# Side-chain edits in a minibinder against a bacterial MarR-type domain

The starting design is a 75-residue helical minibinder that sits against a bacterial HTH MarR-type domain-containing protein, mainly through its first and fourth helices.

Target sequence: MPEQITPPASSRPGSAPDSGRCALTELTLAVFRLNGDLLTAGDALVDDLGLTSARWQVLGAVALSPVPLPVAHIARNMGLTRQAVQRVVDDLHGVGFVRIDPNPHHRRAHLVALTGPGETAYRHAIARKDVWFDDLCAGLDPQAIAAAAALLREIQRRIGETAQDDRSIPPKPMRGRDVP

Starting design: MAKLSPEQIEEQAESIAKNIFNGDPDDKKYARRTLERAKEEGYIGALEELKKRFPDNRQFQAHISFMLSVLRSSQ

Predicted structure:
Amino acid sequence: MPEQITPPASSRPGSAPDSGRCALTELTLAVFRLNGDLLTAGDALVDDLGLTSARWQVLGAVALSPVPLPVAHIARNMGLTRQAVQRVVDDLHGVGFVRIDPNPHHRRAHLVALTGPGETAYRHAIARKDVWFDDLCAGLDPQAIAAAAALLREIQRRIGETAQDDRSIPPKPMRGRDVP
Amino acid sequence: MAKLSPEQIEEQAESIAKNIFNGDPDDKKYARRTLERAKEEGYIGALEELKKRFPDNRQFQAHISFMLSVLRSSQ
Repeated sequence: MPEQITPPASSRPGSAPDSGRCALTELTLAVFRLNGDLLTAGDALVDDLGLTSARWQVLGAVALSPVPLPVAHIARNMGLTRQAVQRVVDDLHGVGFVRIDPNPHHRRAHLVALTGPGETAYRHAIARKDVWFDDLCAGLDPQAIAAAAALLREIQRRIGETAQDDRSIPPKPMRGRDVP
Repeated sequence: MAKLSPEQIEEQAESIAKNIFNGDPDDKKYARRTLERAKEEGYIGALEELKKRFPDNRQFQAHISFMLSVLRSSQ
């Protein structure tokens, strides 16, 4: 019994079934669960501000842009469908957090602009998120958090390579995202 | 560990309803009720129903499609 010597699994030929495929599956399921929990917690955090997690994310994309944008551009920046973003923009317009302005360059692609009340609601949401995140990260190792984020970004990069059918043209840069 | 226990399946099912991006309470209620029936009627059929019902919600679609792939590969 004590004679068993087991080298680290990552360096041995017989460790393939314990492999990165199983670990990536578990990580992917955890990411989906975490996303759902964050959306639900965000909904509760900002409910009395006239926001939901979805309204908050779109409002942030509008607030962080240096210029007003059409819905299609917001959707592209967020990696969402135009239809999904349009529904949220309609909600934000209905509560007075954005206004819809004419686009002098594109008559059918109106611009989504932030209102004063929208800016105030966004600032309050950010302040609440900062308090919540300070509490959530208490006792966690900041280096471990950064390493997890780096791993997730690398996985996203590899997924983007697979989705690009034209391998002679690099994937488009993902700039202008609402979260750096 | 790709094979999910019944408890893990239920946890994922609850998360699926939470992943509706739009934040519409009625859509979340519909998804939650459908997945509650799935405990007796089966998850694969319920997930396929929800996938067809919300075609524009990319994050919701991705979660459902991944979950279906895990459930089907454990058959």

Binder helix 1 runs along the target helix bearing Leu29, Phe32, Arg33 and Asp37, and helix 4 covers the same helix from Thr25 to Phe32. Binder Phe21 and Arg58 reach a second patch around target Leu80. All structures and binding changes described here are computational predictions, not observations. Each variant is built on the template, the best design so far, and compared with it. Edits always refer to the binder.

## E11A/D27N

Binder Glu11 forms a salt bridge with target Arg33, while binder Asp27 only grazes target Arg87. Judged against the template, E11A/D27N confers diminished predicted binding. Ala11 retains a marginal contact with Arg33, and Asn27 has no lasting partner. The lost salt bridge is the likeliest cause, although both edits remove a negative charge near an arginine.

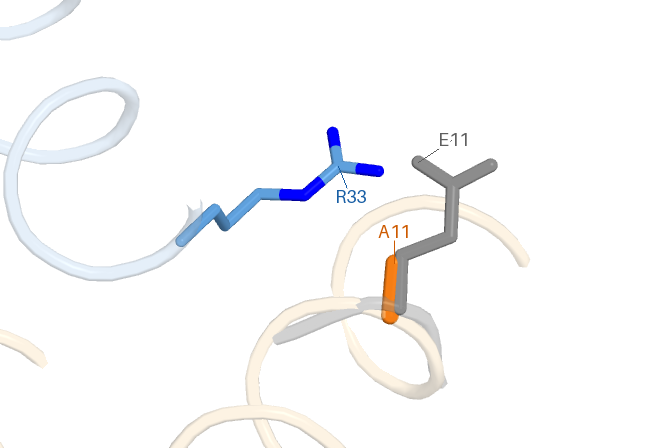
E11A beside target Arg33, with the old side chain gray, the new one orange and target residues blue. Dashes in these pictures mark polar contacts in a single prediction; some don't hold up in repeat predictions, and the text doesn't count them.

## N19H/A62D

Binder Asn19 hydrogen-bonds to target Asn35 and the backbone of Phe32 and Gly36; binder Ala62 rests on Phe32. With N19H/A62D, the binder is expected to bind far worse. No reliable pose emerges. Histidine may not reproduce the amide's hydrogen bonds, and aspartate would put a charge against an aromatic face.

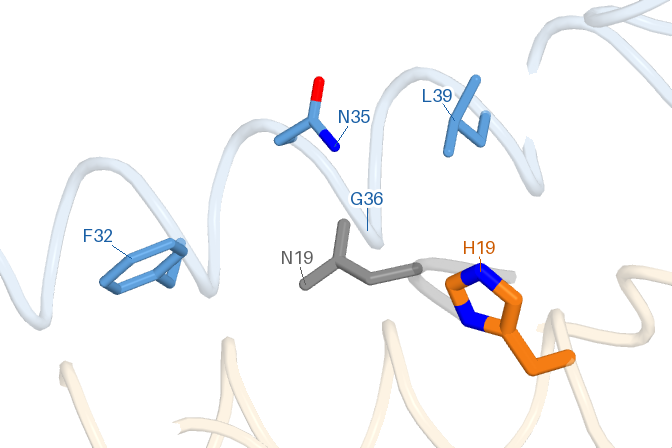
N19H, overlaid on the template's pose, with target Phe32, Asn35, Gly36 and Leu39.

## Q12V/N19Y/K28H/R58Y

Binder Gln12, Asn19 and Arg58 hydrogen-bond to the target backbone, Gln12 at Leu29 and Arg58 at Gly79, while binder Lys28 pairs with target Asp43. Predicted binding worsens sharply when all four are replaced. The complex cannot be modelled with confidence, plausibly because several polar anchors change at once.

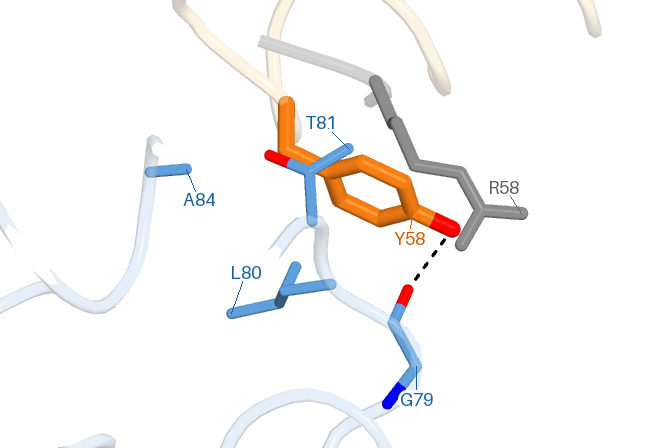
R58Y with target Gly79, Leu80, Thr81 and Ala84.

## S15G/H63L

Binder Ser15 lies against target Arg33, and binder His63 against target Phe32. As a result of S15G/H63L, much predicted affinity is lost, and the pose becomes uncertain. Glycine may loosen helix 1, or branched leucine may fit poorly against Phe32; the two effects cannot be separated.

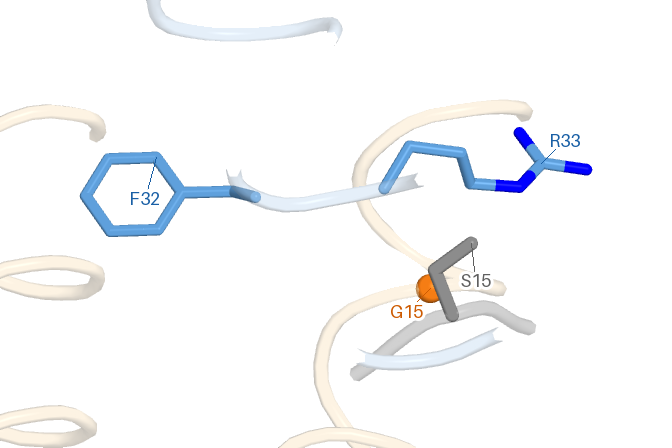
S15G with target Phe32 and Arg33.

## S15Y/R58L

Binder Ser15 touches target Arg33, and binder Arg58 lies along target Gly79, Leu80 and Thr81. Relative to the template, S15Y/R58L confers essentially no change in computed binding, and it is not carried forward.

Tyr15 keeps the Arg33 contact and hydrogen-bonds to target Asp37. Leu58 still meets Leu80 and Thr81 but loses the hydrogen bond to Gly79. Elsewhere, binder Gln12 bonds to Arg33 and binder Gln59 settles against Leu80. Gains and losses may cancel.

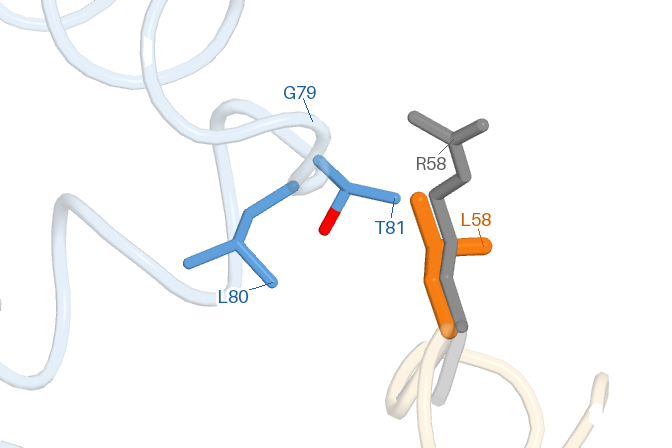
R58L with target Gly79, Leu80 and Thr81.

## Q12E/N19S/F21K/Q59E

Binder Gln12 and Asn19 bond to the target helix, Phe21 nestles against target Ala54, Gln57 and Leu80, and Gln59 skims target Phe32, Asn35 and Leu80. If these four edits are made, the binder is predicted to bind much worse. No dependable pose remains. Lysine probably suits the largely nonpolar patch badly, and serine may be too short to replace Asn19.

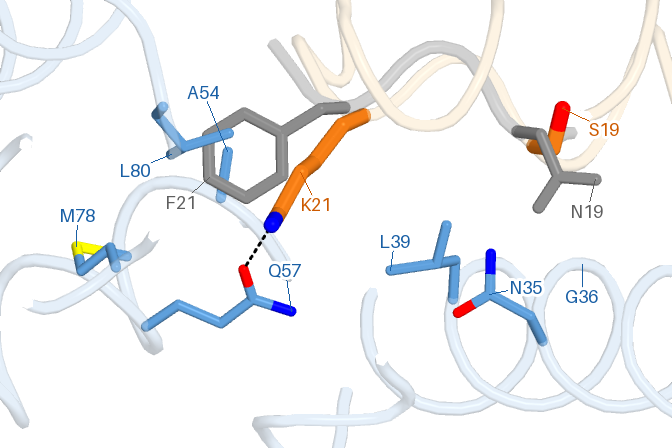
F21K and N19S with target Asn35, Gly36, Leu39, Ala54, Gln57, Met78 and Leu80.

## M1K/A13V/H63M/V70L

Binder Met1 contacts target Glu26, His63 lies on target Phe32, Val70 just reaches target Thr25, and Ala13 has no steady partner. With this set of edits, modelled binding improves, and the variant becomes the template.

Leu70 now rests on target Thr25 and Leu29, and Met63 maintains the Phe32 contact. Lys1 and Val13 make no persistent contact, and binder Asn19 loses its bond to target Gly36. Fuller nonpolar packing by helix 4 is a reasonable explanation, though no edit is isolated.

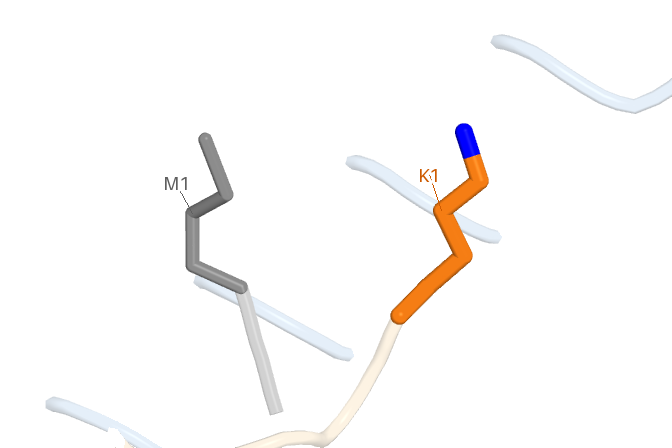
M1K, with the earlier binder overlaid on the variant's pose and no target residue near enough to draw.

## E11N/I16F

Binder Glu11 pairs with target Arg33, whereas binder Ile16 has no stable target contact. E11N/I16F costs a large amount of predicted affinity and yields no trustworthy pose. Asparagine cannot form the salt bridge, but the E11A variant kept a pose without it, so the bulkier Phe16 may also disturb the binder's fold.

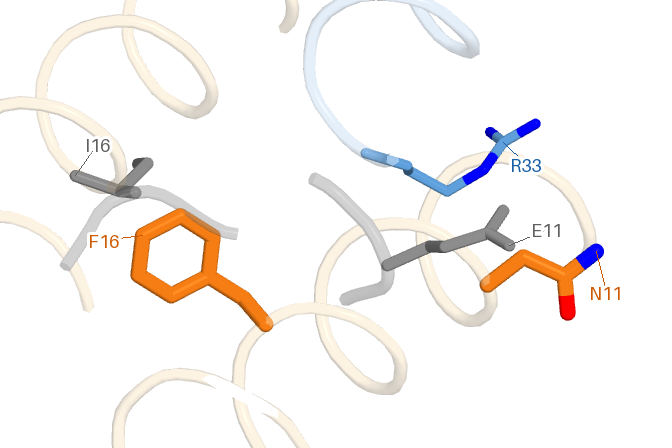
E11N and I16F with target Arg33.

## L4M/Q12M/D56E/F66W

In the template, binder Leu4 brushes target Leu29, Gln12 bonds to that residue's backbone, and Asp56 pairs with target Arg87. Binder Phe66 sits among target Thr25, Thr28, Leu29 and Phe32. Against this template, the variant shows greatly diminished predicted binding. Its placement is unresolved. Tryptophan may overfill the Phe66 site, and methionine cannot donate the hydrogen bond that Gln12 does.

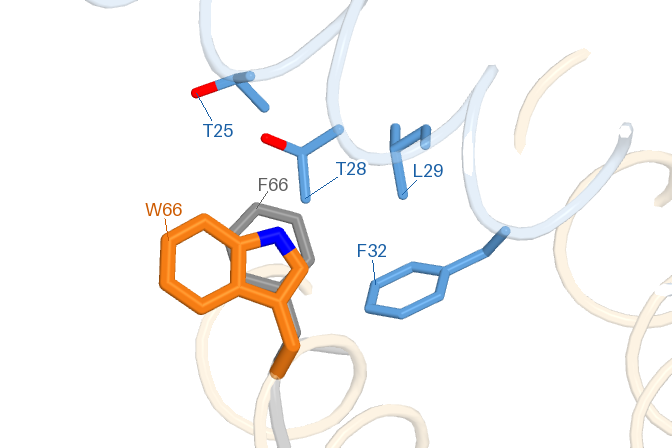
F66W, overlaid on the template's pose, with target Thr25, Thr28, Leu29 and Phe32.

## E11M/F21I/A62L/M63F

Binder Glu11 engages target Arg33, and Phe21 touches target Ala54, Leu80 and Val88. Binder Met63 and, more lightly, Ala62 meet target Phe32. Once these edits are made, the binder is expected to bind far worse. No convincing pose is found. Besides the missing salt bridge, isoleucine may underfill the Leu80 patch while two enlarged side chains crowd Phe32.

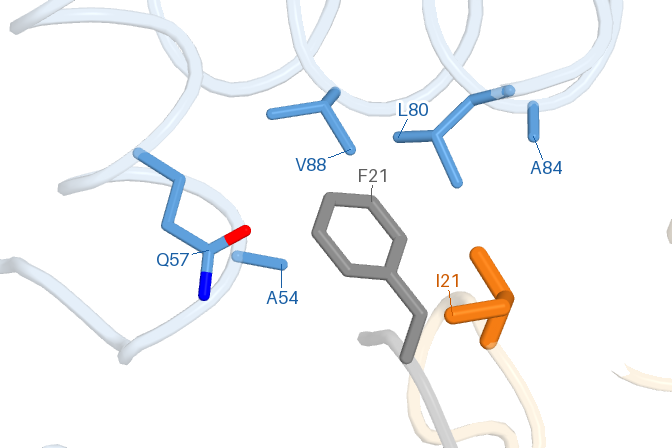
F21I with target Ala54, Gln57, Leu80, Ala84 and Val88.

## A2S/A17P

Neither binder Ala2, near the N terminus, nor Ala17, in helix 1, touches the target steadily. For A2S/A17P, predicted binding improves, and both edits join the template. Ser2 grazes target Cys22, and Pro17 has no regular partner. The contacts do not explain the result, and proline usually strains a helix.

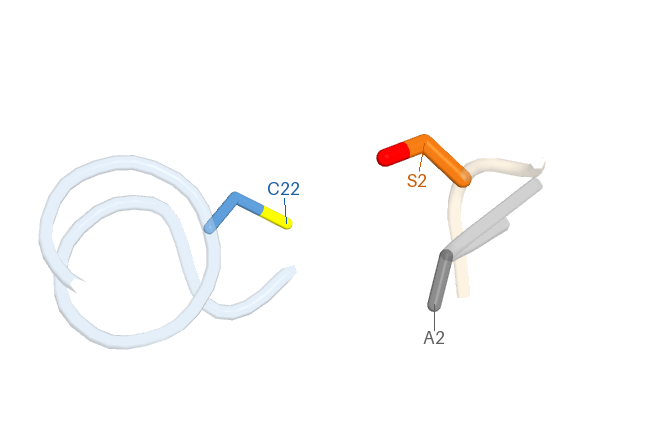
A2S with target Cys22.

## S15T/N19Q/T34I/M63H

Binder Ser15 meets target Arg33, Asn19 bonds to target Phe32 and Asn35, Met63 lies on Phe32, and Thr34 has no steady target contact. As a result of these edits, predicted affinity is lost.

Thr15, Gln19 and His63 keep their predecessors' contacts, Ile34 gains none, and binder Ala62 moves against Phe32. The contacts offer no clear reason, though the return to histidine may undo part of an earlier gain.

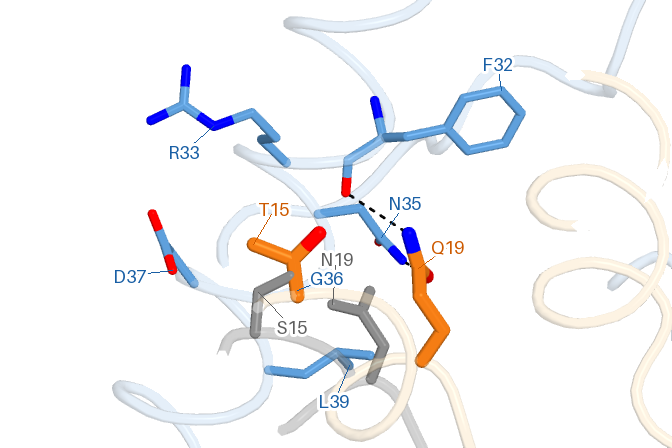
N19Q and S15T with target Phe32, Arg33, Asn35, Gly36, Asp37 and Leu39.

## P6E/F21W/T34I/A38G

Binder Phe21 lies against target Ala54, Gln57 and Leu80; binder Pro6, Thr34 and Ala38 have no lasting target contacts. Judged against the template, P6E/F21W/T34I/A38G confers improved predicted binding and is carried forward.

Trp21 spreads across target Ala54, Val58, Met78, Leu80, Ala84 and Val88 and hydrogen-bonds to Gln57. Glu6, Ile34 and Gly38 remain uninvolved. Binder Arg58 gains a backbone-to-backbone bond with target Gly79, while binder Asp56 loses its backbone bond to target Thr81. The indole plausibly fills the pocket better while adding a hydrogen-bond donor, but it is not tested alone.

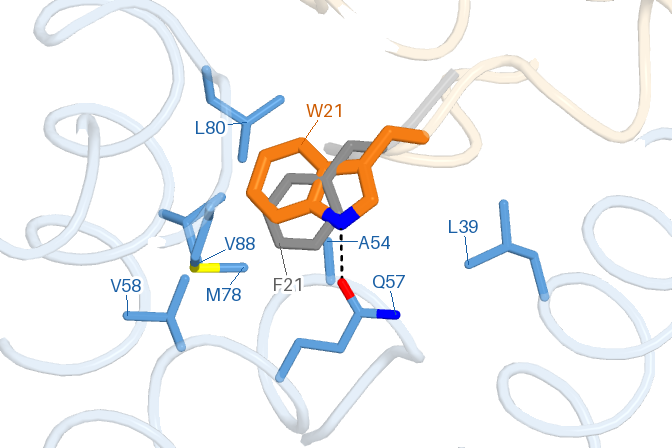
F21W with target Leu39, Ala54, Gln57, Val58, Met78, Leu80 and Val88.

## K1H/L4D/N22K/M67R

Binder Leu4 and, marginally, Met67 touch target Leu29. Binder Asn22 grazes target Ala54, and Lys1 has no steady partner. With these edits, the binder is predicted to bind much worse, and no pose is credible. Charges at positions 4 and 67 would flank nonpolar Leu29, where shedding their water is likely to be costly.

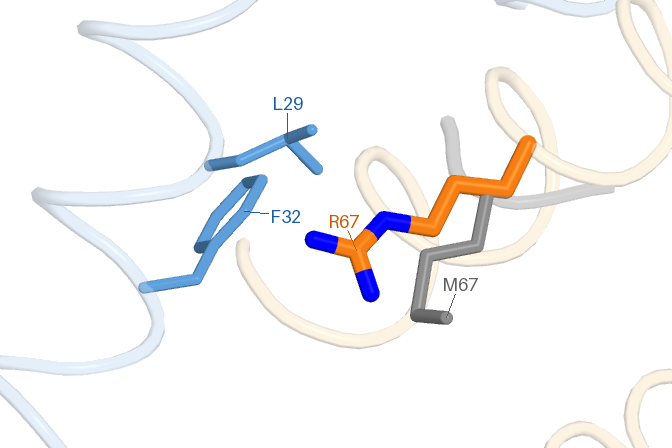
M67R, overlaid on the template's pose, with target Leu29 and Phe32.

## E11N/M63E/S65D/M67Y

Binder Glu11 pairs with target Arg33, Met63 covers target Phe32, Met67 skims target Leu29, and Ser65 makes no regular contact. Here, computed binding worsens greatly. The pose is again indeterminate. Removing the salt bridge and placing a carboxylate against Phe32 could each contribute.

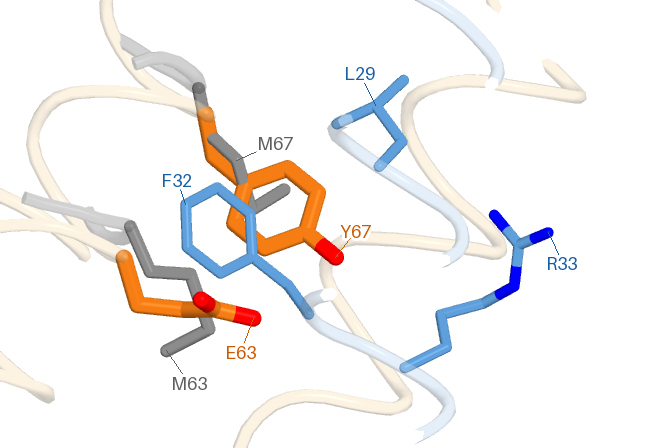
M63E and M67Y, overlaid on the template's pose, with target Leu29, Phe32 and Arg33.

## The final design

The best design combines M1K/A13V/H63M/V70L, A2S/A17P and P6E/F21W/T34I/A38G. It is predicted to bind far better than the starting design, with a confidently modelled interface.

Final design: KSKLSEEQIEEQVESIPKNIWNGDPDDKKYARRILERGKEEGYIGALEELKKRFPDNRQFQAMISFMLSLLRSSQ

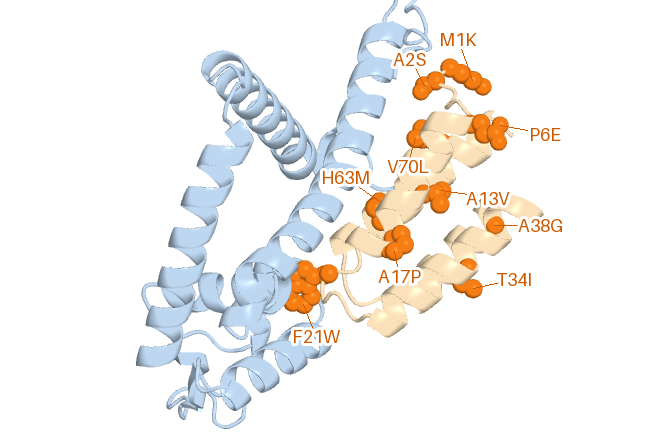
The final complex, with the target pale blue, the binder pale orange and side chains that differ from the start as orange spheres.

## What the target wants from a binder

The predictions favor nonpolar cover for two target surfaces. Binder Leu4, Met63, Phe66 and Leu70 cover the strip formed by target Thr25, Thr28, Leu29 and Phe32. The pocket around target Leu80 suits a large aromatic at binder position 21, preferably tryptophan, which can also bond to target Gln57.

They also favor polar partners along binder helix 1: Glu11 for target Arg33, Lys18 for target Asp37, and the amides of Gln12 and Asn19 for the backbone and side chains of the target helix. Binder Asp56 and Arg58 hold the target's Gly79–Thr81 loop in the final model, although leucine at 58 is tolerated alongside Tyr15.

The predictions disfavor removing the acid at binder position 11, replacing Gln12 or Asn19, putting a smaller or charged residue at 21, and adding charge or excess bulk against target Leu29 and Phe32. Because every variant combines edits, each preference remains an inference.